Substitutions in a minibinder against a Roadblock/LAMTOR2 domain protein

The target is a Roadblock/LAMTOR2 domain-containing protein from Rotaria sordida, possibly a single domain of it.

Target sequence: MYIIYTGIPIRSNLDASLAQQYAALIKSLSDKARSTIRDIDPTNELIFFRMRTKKHEILVAPDKEYTMIVLQATDVS

Starting binder: PPPPATFILVGPEGVLVLELDDEPYADELSGPAARLLRELLRLIRRFVYGPDPADPPASEVRIAREIIEAARENPEAYAALARELAAAKRRRAQ

Co-folded model of the target and the binder:
Amino acid sequence: MYIIYTGIPIRSNLDASLAQQYAALIKSLSDKARSTIRDIDPTNELIFFRMRTKKHEILVAPDKEYTMIVLQATDVS
Amino acid sequence: PPPPATFILVGPEGVLVLELDDEPYADELSGPAARLLRELLRLIRRFVYGPDPADPPASEVRIAREIIEAARENPEAYAALARELAAAKRRRAQ
């Protein structure tokens, strides 16, 4: 089951300030993960990872100075 | 119907946040920003809904790289979209 909201700010799951807090936390995790992969094999690099929590699936694609994050509500309820 | 998703791009000029439901905001943006929003939404939908039979599992990495490379090639366009979209959302919240 999934929920579709239209025209409601709550549907964004985040206001701008909260989105920036989530971005900072996930970027920090991403930076550590990149470091871990490089420590394991310096010729390798982390290009993508996915986390599934109770409420969200979080997809992360780090690339140099950019970090792309997608936060998707799970279809669990 | 696809589940809702929040897209966040963190870069040197700041943070772009958009939702899959943000397409109606295109009417409140400049022409270049509206075109970028629509193109991003198309790519993000392909990214979050996973591969179809013609677009195998590696497509997520390929799509993410396409989005990041476009942002790297024209960071001012992404910064403008971030500002204009945030302003449009603030206007609706009033």

Every statement about binding rests on a computed assessment of a predicted interface, so neither structures nor outcomes are measured.

Trial 1. L9R+E60A changes the starting design, the initial running best. L9, in the binder's first strand, rests against target Y66 and M68, while E60, in its third helix, lies on target F48 and forms a salt bridge with R50. The pair is predicted to diminish binding sharply. The binder shifts, R9 makes only a backbone hydrogen bond with target T67, and A60 just grazes F48. Either the new charge in a nonpolar site or the lost salt bridge could be responsible.

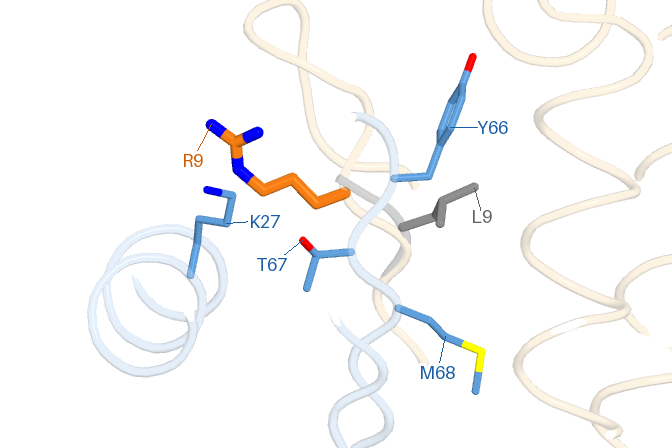
L9R beside target K27, Y66, T67 and M68, with the old side chain gray, the new one orange and target residues blue. Throughout, dashed lines are the polar contacts of just the one model drawn; only those that persist from model to model count as bonds in the text.

Trial 2. L9F alone replaces the leucine that touches target Y66 and M68. This is predicted to boost binding, and the variant becomes the running best. F9 sits against M68, and binder F7, V10 and V15 gain contact with target V70, A23 and Q20 respectively, although hydrogen bonds to target A73 and Y66 disappear. An aromatic ring probably suits the methionine and helps seat the neighboring residues.

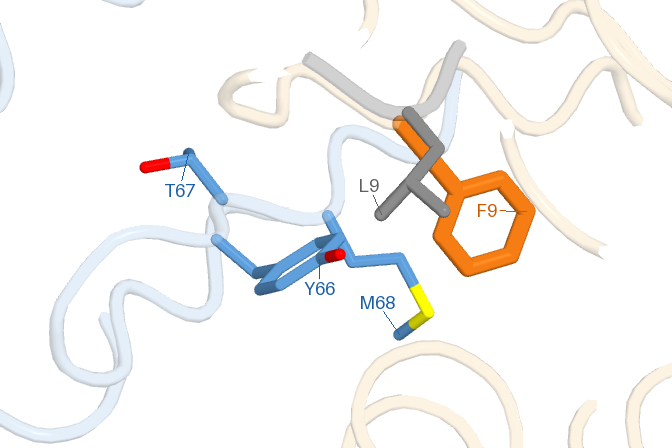
L9F with target Y66, T67 and M68.

Trial 3. E13R+P51I alters two binder loop residues, neither in steady contact with the target. The combination is predicted to boost binding and is carried forward with L9F. R13 and I51 also make no lasting contact, but binder E60 and V61 now rest against target F48 and I47 respectively. The effect may be indirect, through loop shape or overall charge, and neither substitution can be credited alone.

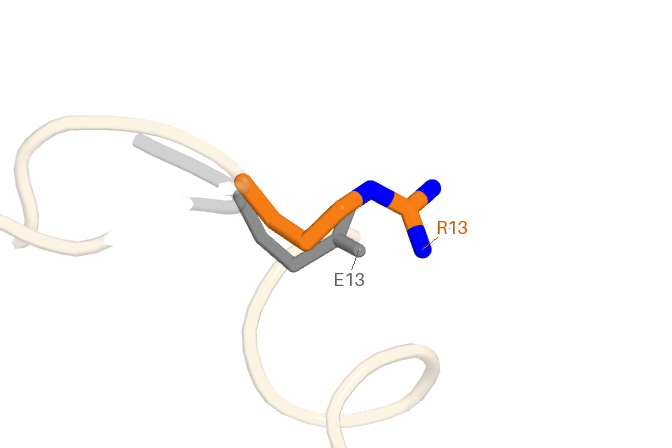
E13R, with no target residue near enough to draw.

Trial 4. E60Q removes the charge from the binder glutamate that lies on target F48 and pairs with R50. Binding is predicted to diminish. Q60 keeps the F48 contact but loses the salt bridge. Since glutamine is nearly the same size, the missing negative charge is the likely cause.

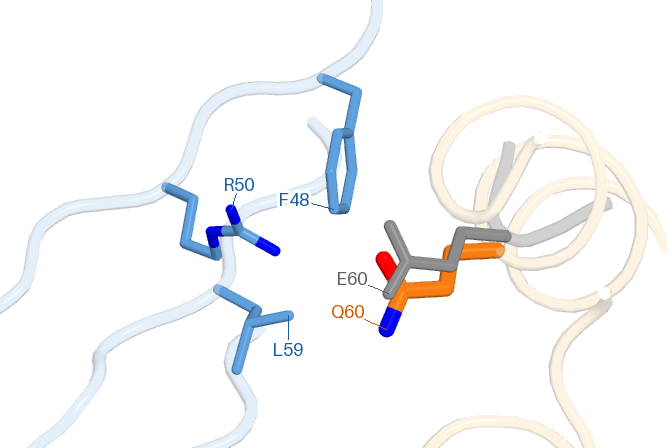
E60Q with target F48, R50 and L59.

Trial 5. P3L+V10Q changes a binder proline that brushes target A73, and a first-strand valine that touches target A23 and K27 and shares a backbone hydrogen bond with T67. A large drop in binding is predicted. L3 stays peripheral and Q10 retains the valine's contacts, but binder I8 and V17 lose hold of target A23 and A19. A longer, polar side chain may fit poorly against this target helix, though P3L could contribute.

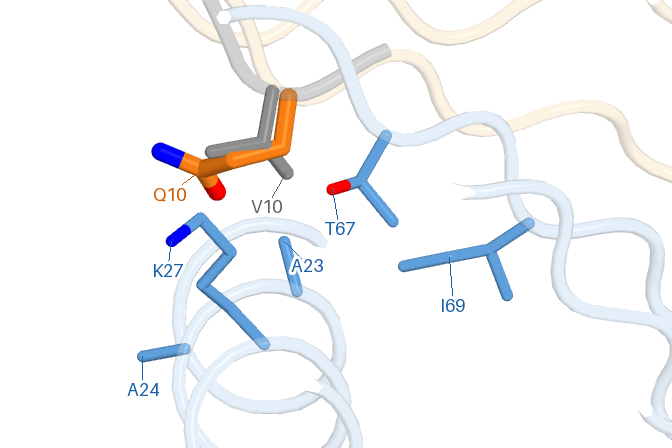
V10Q with target A23, A24, K27, T67 and I69.

Trial 6. F47L+Y78F changes the binder's second and fourth helices, where F47 covers target F48, L59, M68 and V70, and Y78 leans on target Y66. Together they are predicted to diminish binding. L47 reaches only L59, and F78 has no steady contact. Leucine seems too small for this broad nonpolar patch, but the missing tyrosine hydroxyl may matter too.

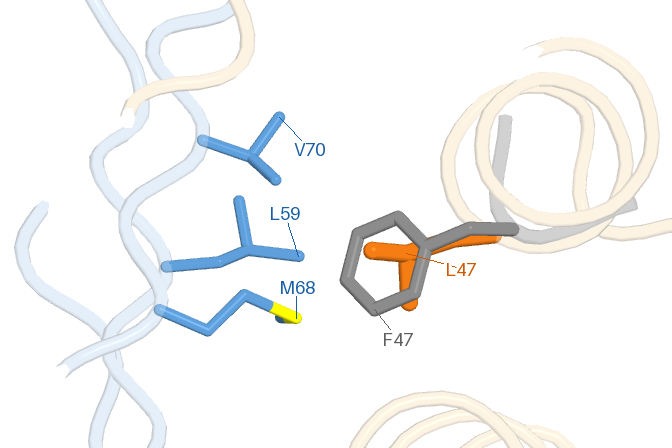
F47L with target L59, M68 and V70, the old binder overlaid on the new pose.

Trial 7. V15I+A71Y enlarges two binder residues: V15, in the second strand, touches target Q20 and A23, and A71, in the third helix, skims target Y66. Predicted binding diminishes markedly. I15 keeps its partners and Y71 lies against Y66, yet binder I8, V10 and I68 lose contact with target A23, K27 and A61 respectively. Added bulk at either site may disturb a close fit.

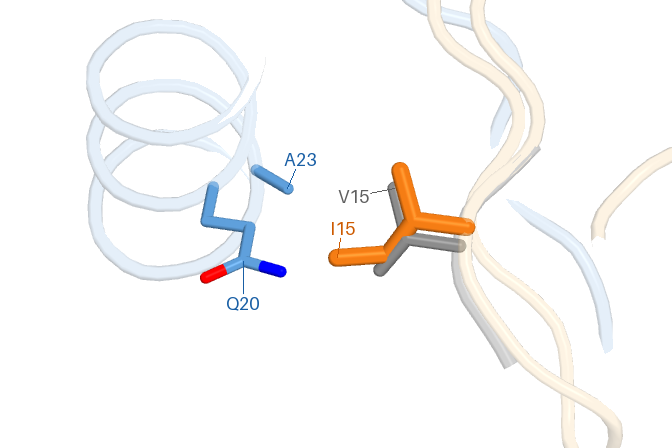
V15I with target Q20 and A23.

Trial 8. P4Y+F9R replaces binder P4, loosely adjacent to target L71, Q72 and A73, and binder F9, which sits on target M68. The variant is predicted to diminish binding severely. The binder shifts, Y4 makes only glancing contact, and R9 leaves M68 to graze target E65, Y66 and T67. The resemblance to trial 1 suggests that arginine suits position 9 poorly, although it is never tested alone.

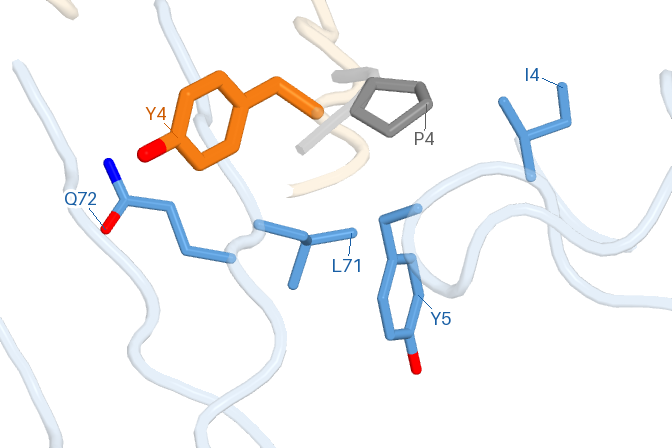
P4Y with target I4, Y5, L71 and Q72.

Trial 9. A70V enlarges a residue of the binder's third helix that has no steady target contact. Predicted binding is essentially unchanged, and the running best stays. Binder V70 also stays clear of the target, while its neighbor A71 settles against target Y66. The extra bulk probably falls outside the interface.

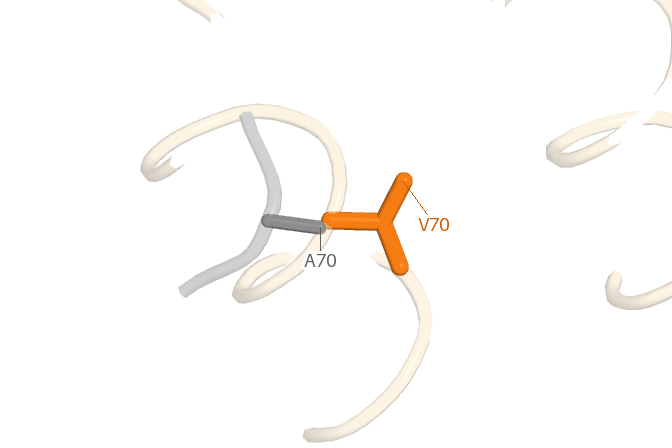
A70V, with no target residue within drawing range.

Trial 10. R65P+E69D also changes the third helix, where binder R65 forms a salt bridge with target D63 and binder E69 has no lasting partner. These substitutions are predicted to diminish binding greatly. Neither new residue engages the target, binder I68 loses target Y66, and binder R72 loses its hydrogen bond to the D63 backbone. Beyond the lost salt bridge, the helix may suffer, since proline interrupts helical hydrogen bonding and aspartate favors helices less than glutamate does.

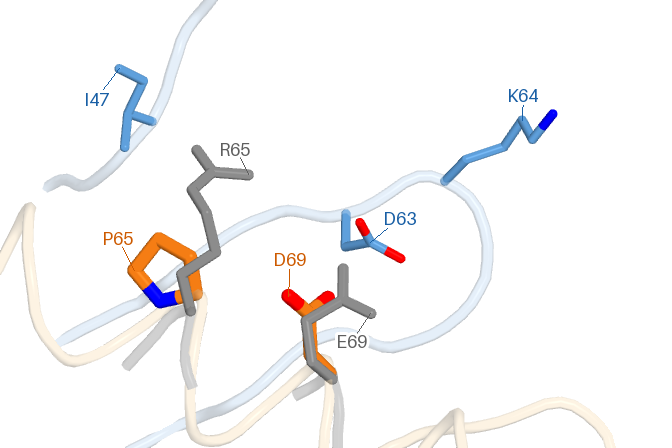
R65P+E69D with target I47, D63 and K64.

Trial 11. V15N+I68Y replaces binder V15, against target Q20 and A23, and binder I68, nestled among target A61, D63, Y66 and M68. A steep fall in binding is predicted. N15 only brushes A23. Y68 keeps the isoleucine's contacts and adds hydrogen bonds to the backbone of A61 and M68, but binder R72 loses its bond to the D63 backbone. The new bonds may not repay the lost packing at 15 or the burial of a larger, more polar group at 68.

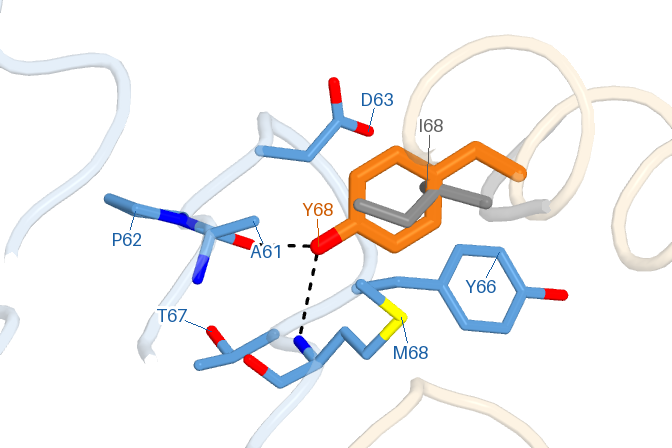
I68Y with target A61, P62, D63, Y66, T67 and M68.

Trial 12. F9Y adds a hydroxyl to the binder ring resting on target M68. This is predicted to diminish binding sharply. Y9 still touches M68, and the contacts offer no clear explanation. One possibility is that the hydroxyl is crowded or buried without a partner, which would fit the better showing of leucine and phenylalanine than of arginine here.

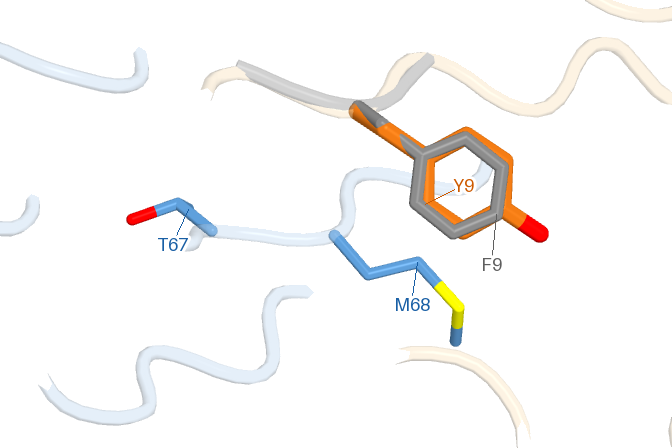
F9Y with target T67 and M68.

Trial 13. R72Y+Y78I changes two binder residues that touch target Y66. R72 also forms salt bridges with target D63 and E65, hydrogen-bonds to the D63 backbone and lies against the like-charged K64. The pair is predicted to diminish binding substantially. Y72 hydrogen-bonds to D63 and the E65 backbone, and I78 still meets Y66, but the salt bridges are gone and binder I68 loses Y66. Neutral hydrogen bonds probably replace charge pairing poorly, though Y78I may share the cost.

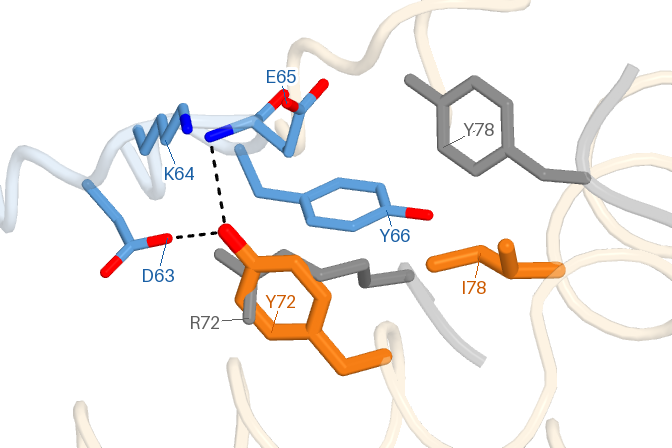
R72Y+Y78I with target D63, K64, E65 and Y66.

Trial 14. E60W puts a large aromatic in place of the binder glutamate beside target F48 and R50. Here binding is predicted to diminish. W60 touches F48 and reaches target L59, but the salt bridge vanishes and binder F47 loses its own contact with F48. As with glutamine, keeping the packing apparently cannot make up for losing the charge.

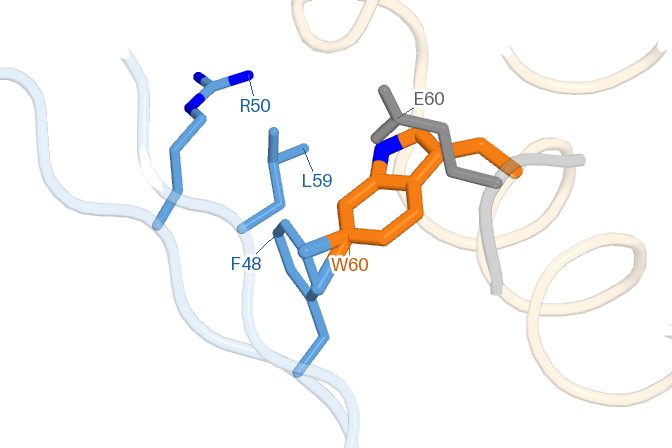
E60W with target F48, R50 and L59.

Trial 15. I67R+Y78F replaces binder I67, which leans from the third helix onto target M68, and binder Y78, which touches target Y66. The prediction is for greatly diminished binding. No reliable binding arrangement emerges, so new contacts cannot be assigned. A charge beside M68 is a plausible cause, but Y78F also appears in the weakened variant of trial 6 and cannot be excluded.

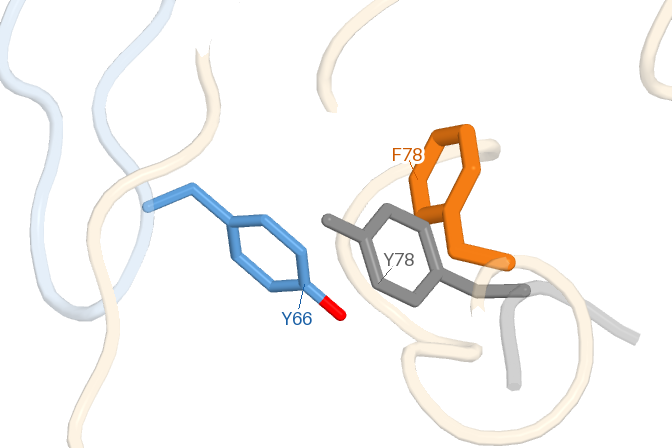
Y78F near target Y66, the variant overlaid on the earlier design's pose.

Trial 16. E19A shortens a binder loop residue with no steady target partner. It is predicted to leave binding about the same, and the running best stands. Binder A19 only skims target N13, while binder F47 loses contact with target M68. The glutamate probably contributes little to the interface.

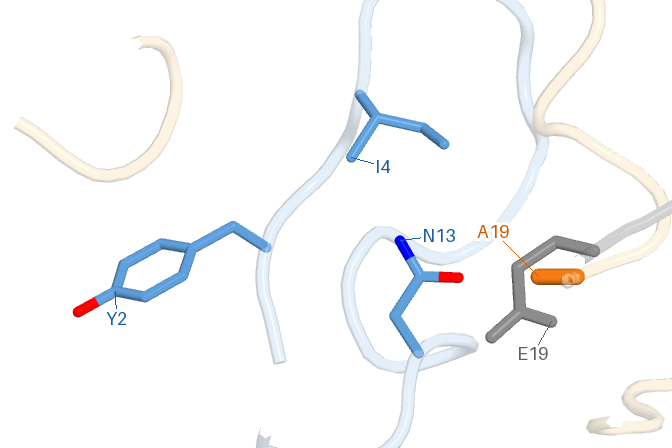
E19A with target Y2, I4 and N13.

Trial 17. P4I+F47S changes binder P4, at the fringe near target L71, Q72 and A73, and binder F47, which spans target F48, L59, M68 and V70. Binding is predicted to diminish drastically, and the model cannot place the binder with confidence. A small polar serine would probably leave the nonpolar patch uncovered, consistent with trial 6, although P4I is not tested separately.

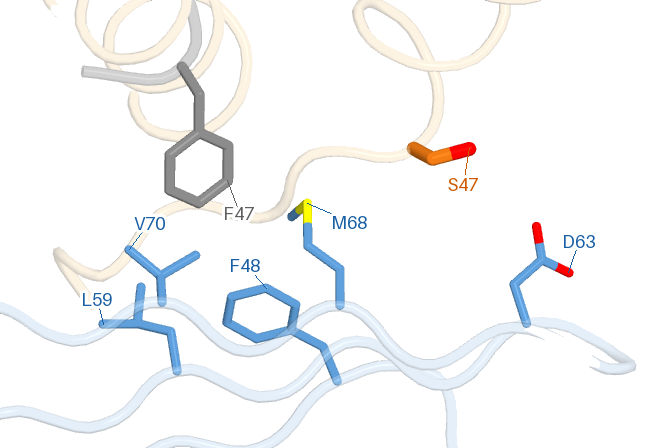
F47S with target F48, L59, D63, M68 and V70, the variant overlaid on the earlier design's pose.

The best design overall is that of trial 3, carrying L9F+E13R+P51I. It is predicted to bind better than the starting design, with a confidently modelled interface.

Final binder: PPPPATFIFVGPRGVLVLELDDEPYADELSGPAARLLRELLRLIRRFVYGIDPADPPASEVRIAREIIEAARENPEAYAALARELAAAKRRRAQ

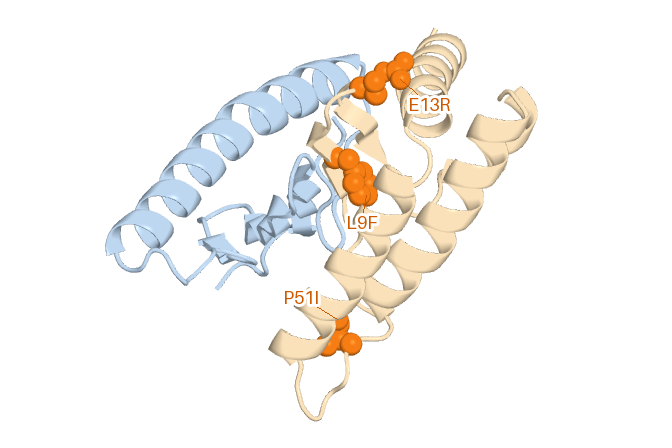
The final complex, with the target pale blue, the binder pale orange and side chains that differ from the start shown as orange spheres.

The predictions favor a binder that pairs a strand with the target's sheet, with binder T6, I8 and V10 making backbone hydrogen bonds to target L71, I69 and T67. Compact nonpolar side chains at binder 8, 10, 15 and 17 meet the target helix around A19, Q20, A23 and K27. Target M68 and the nearby F48, L59 and V70 draw a hydrophobic cover from binder F7, F9, F47, I67 and I68. Position 9 has the clearest preference, with phenylalanine ahead of both leucine and tyrosine. Paired substitutions suggest, less firmly, keeping a large aromatic at 47 and tyrosine at 78, against target Y66.

Around this core, the predictions favor complementary charges: an acid at binder 60 for target R50 and, on the evidence of paired substitutions, arginines at 65 for target D63 and at 72 for D63 and E65. They argue against trading these salt bridges for neutral contacts, placing polar or charged side chains beside target M68, adding bulk where the fit is already close, and putting proline inside the third helix. Binder positions 19 and 70 tolerate the substitutions tried, and R13 and I51 are favored as a pair despite making no steady contact with the target.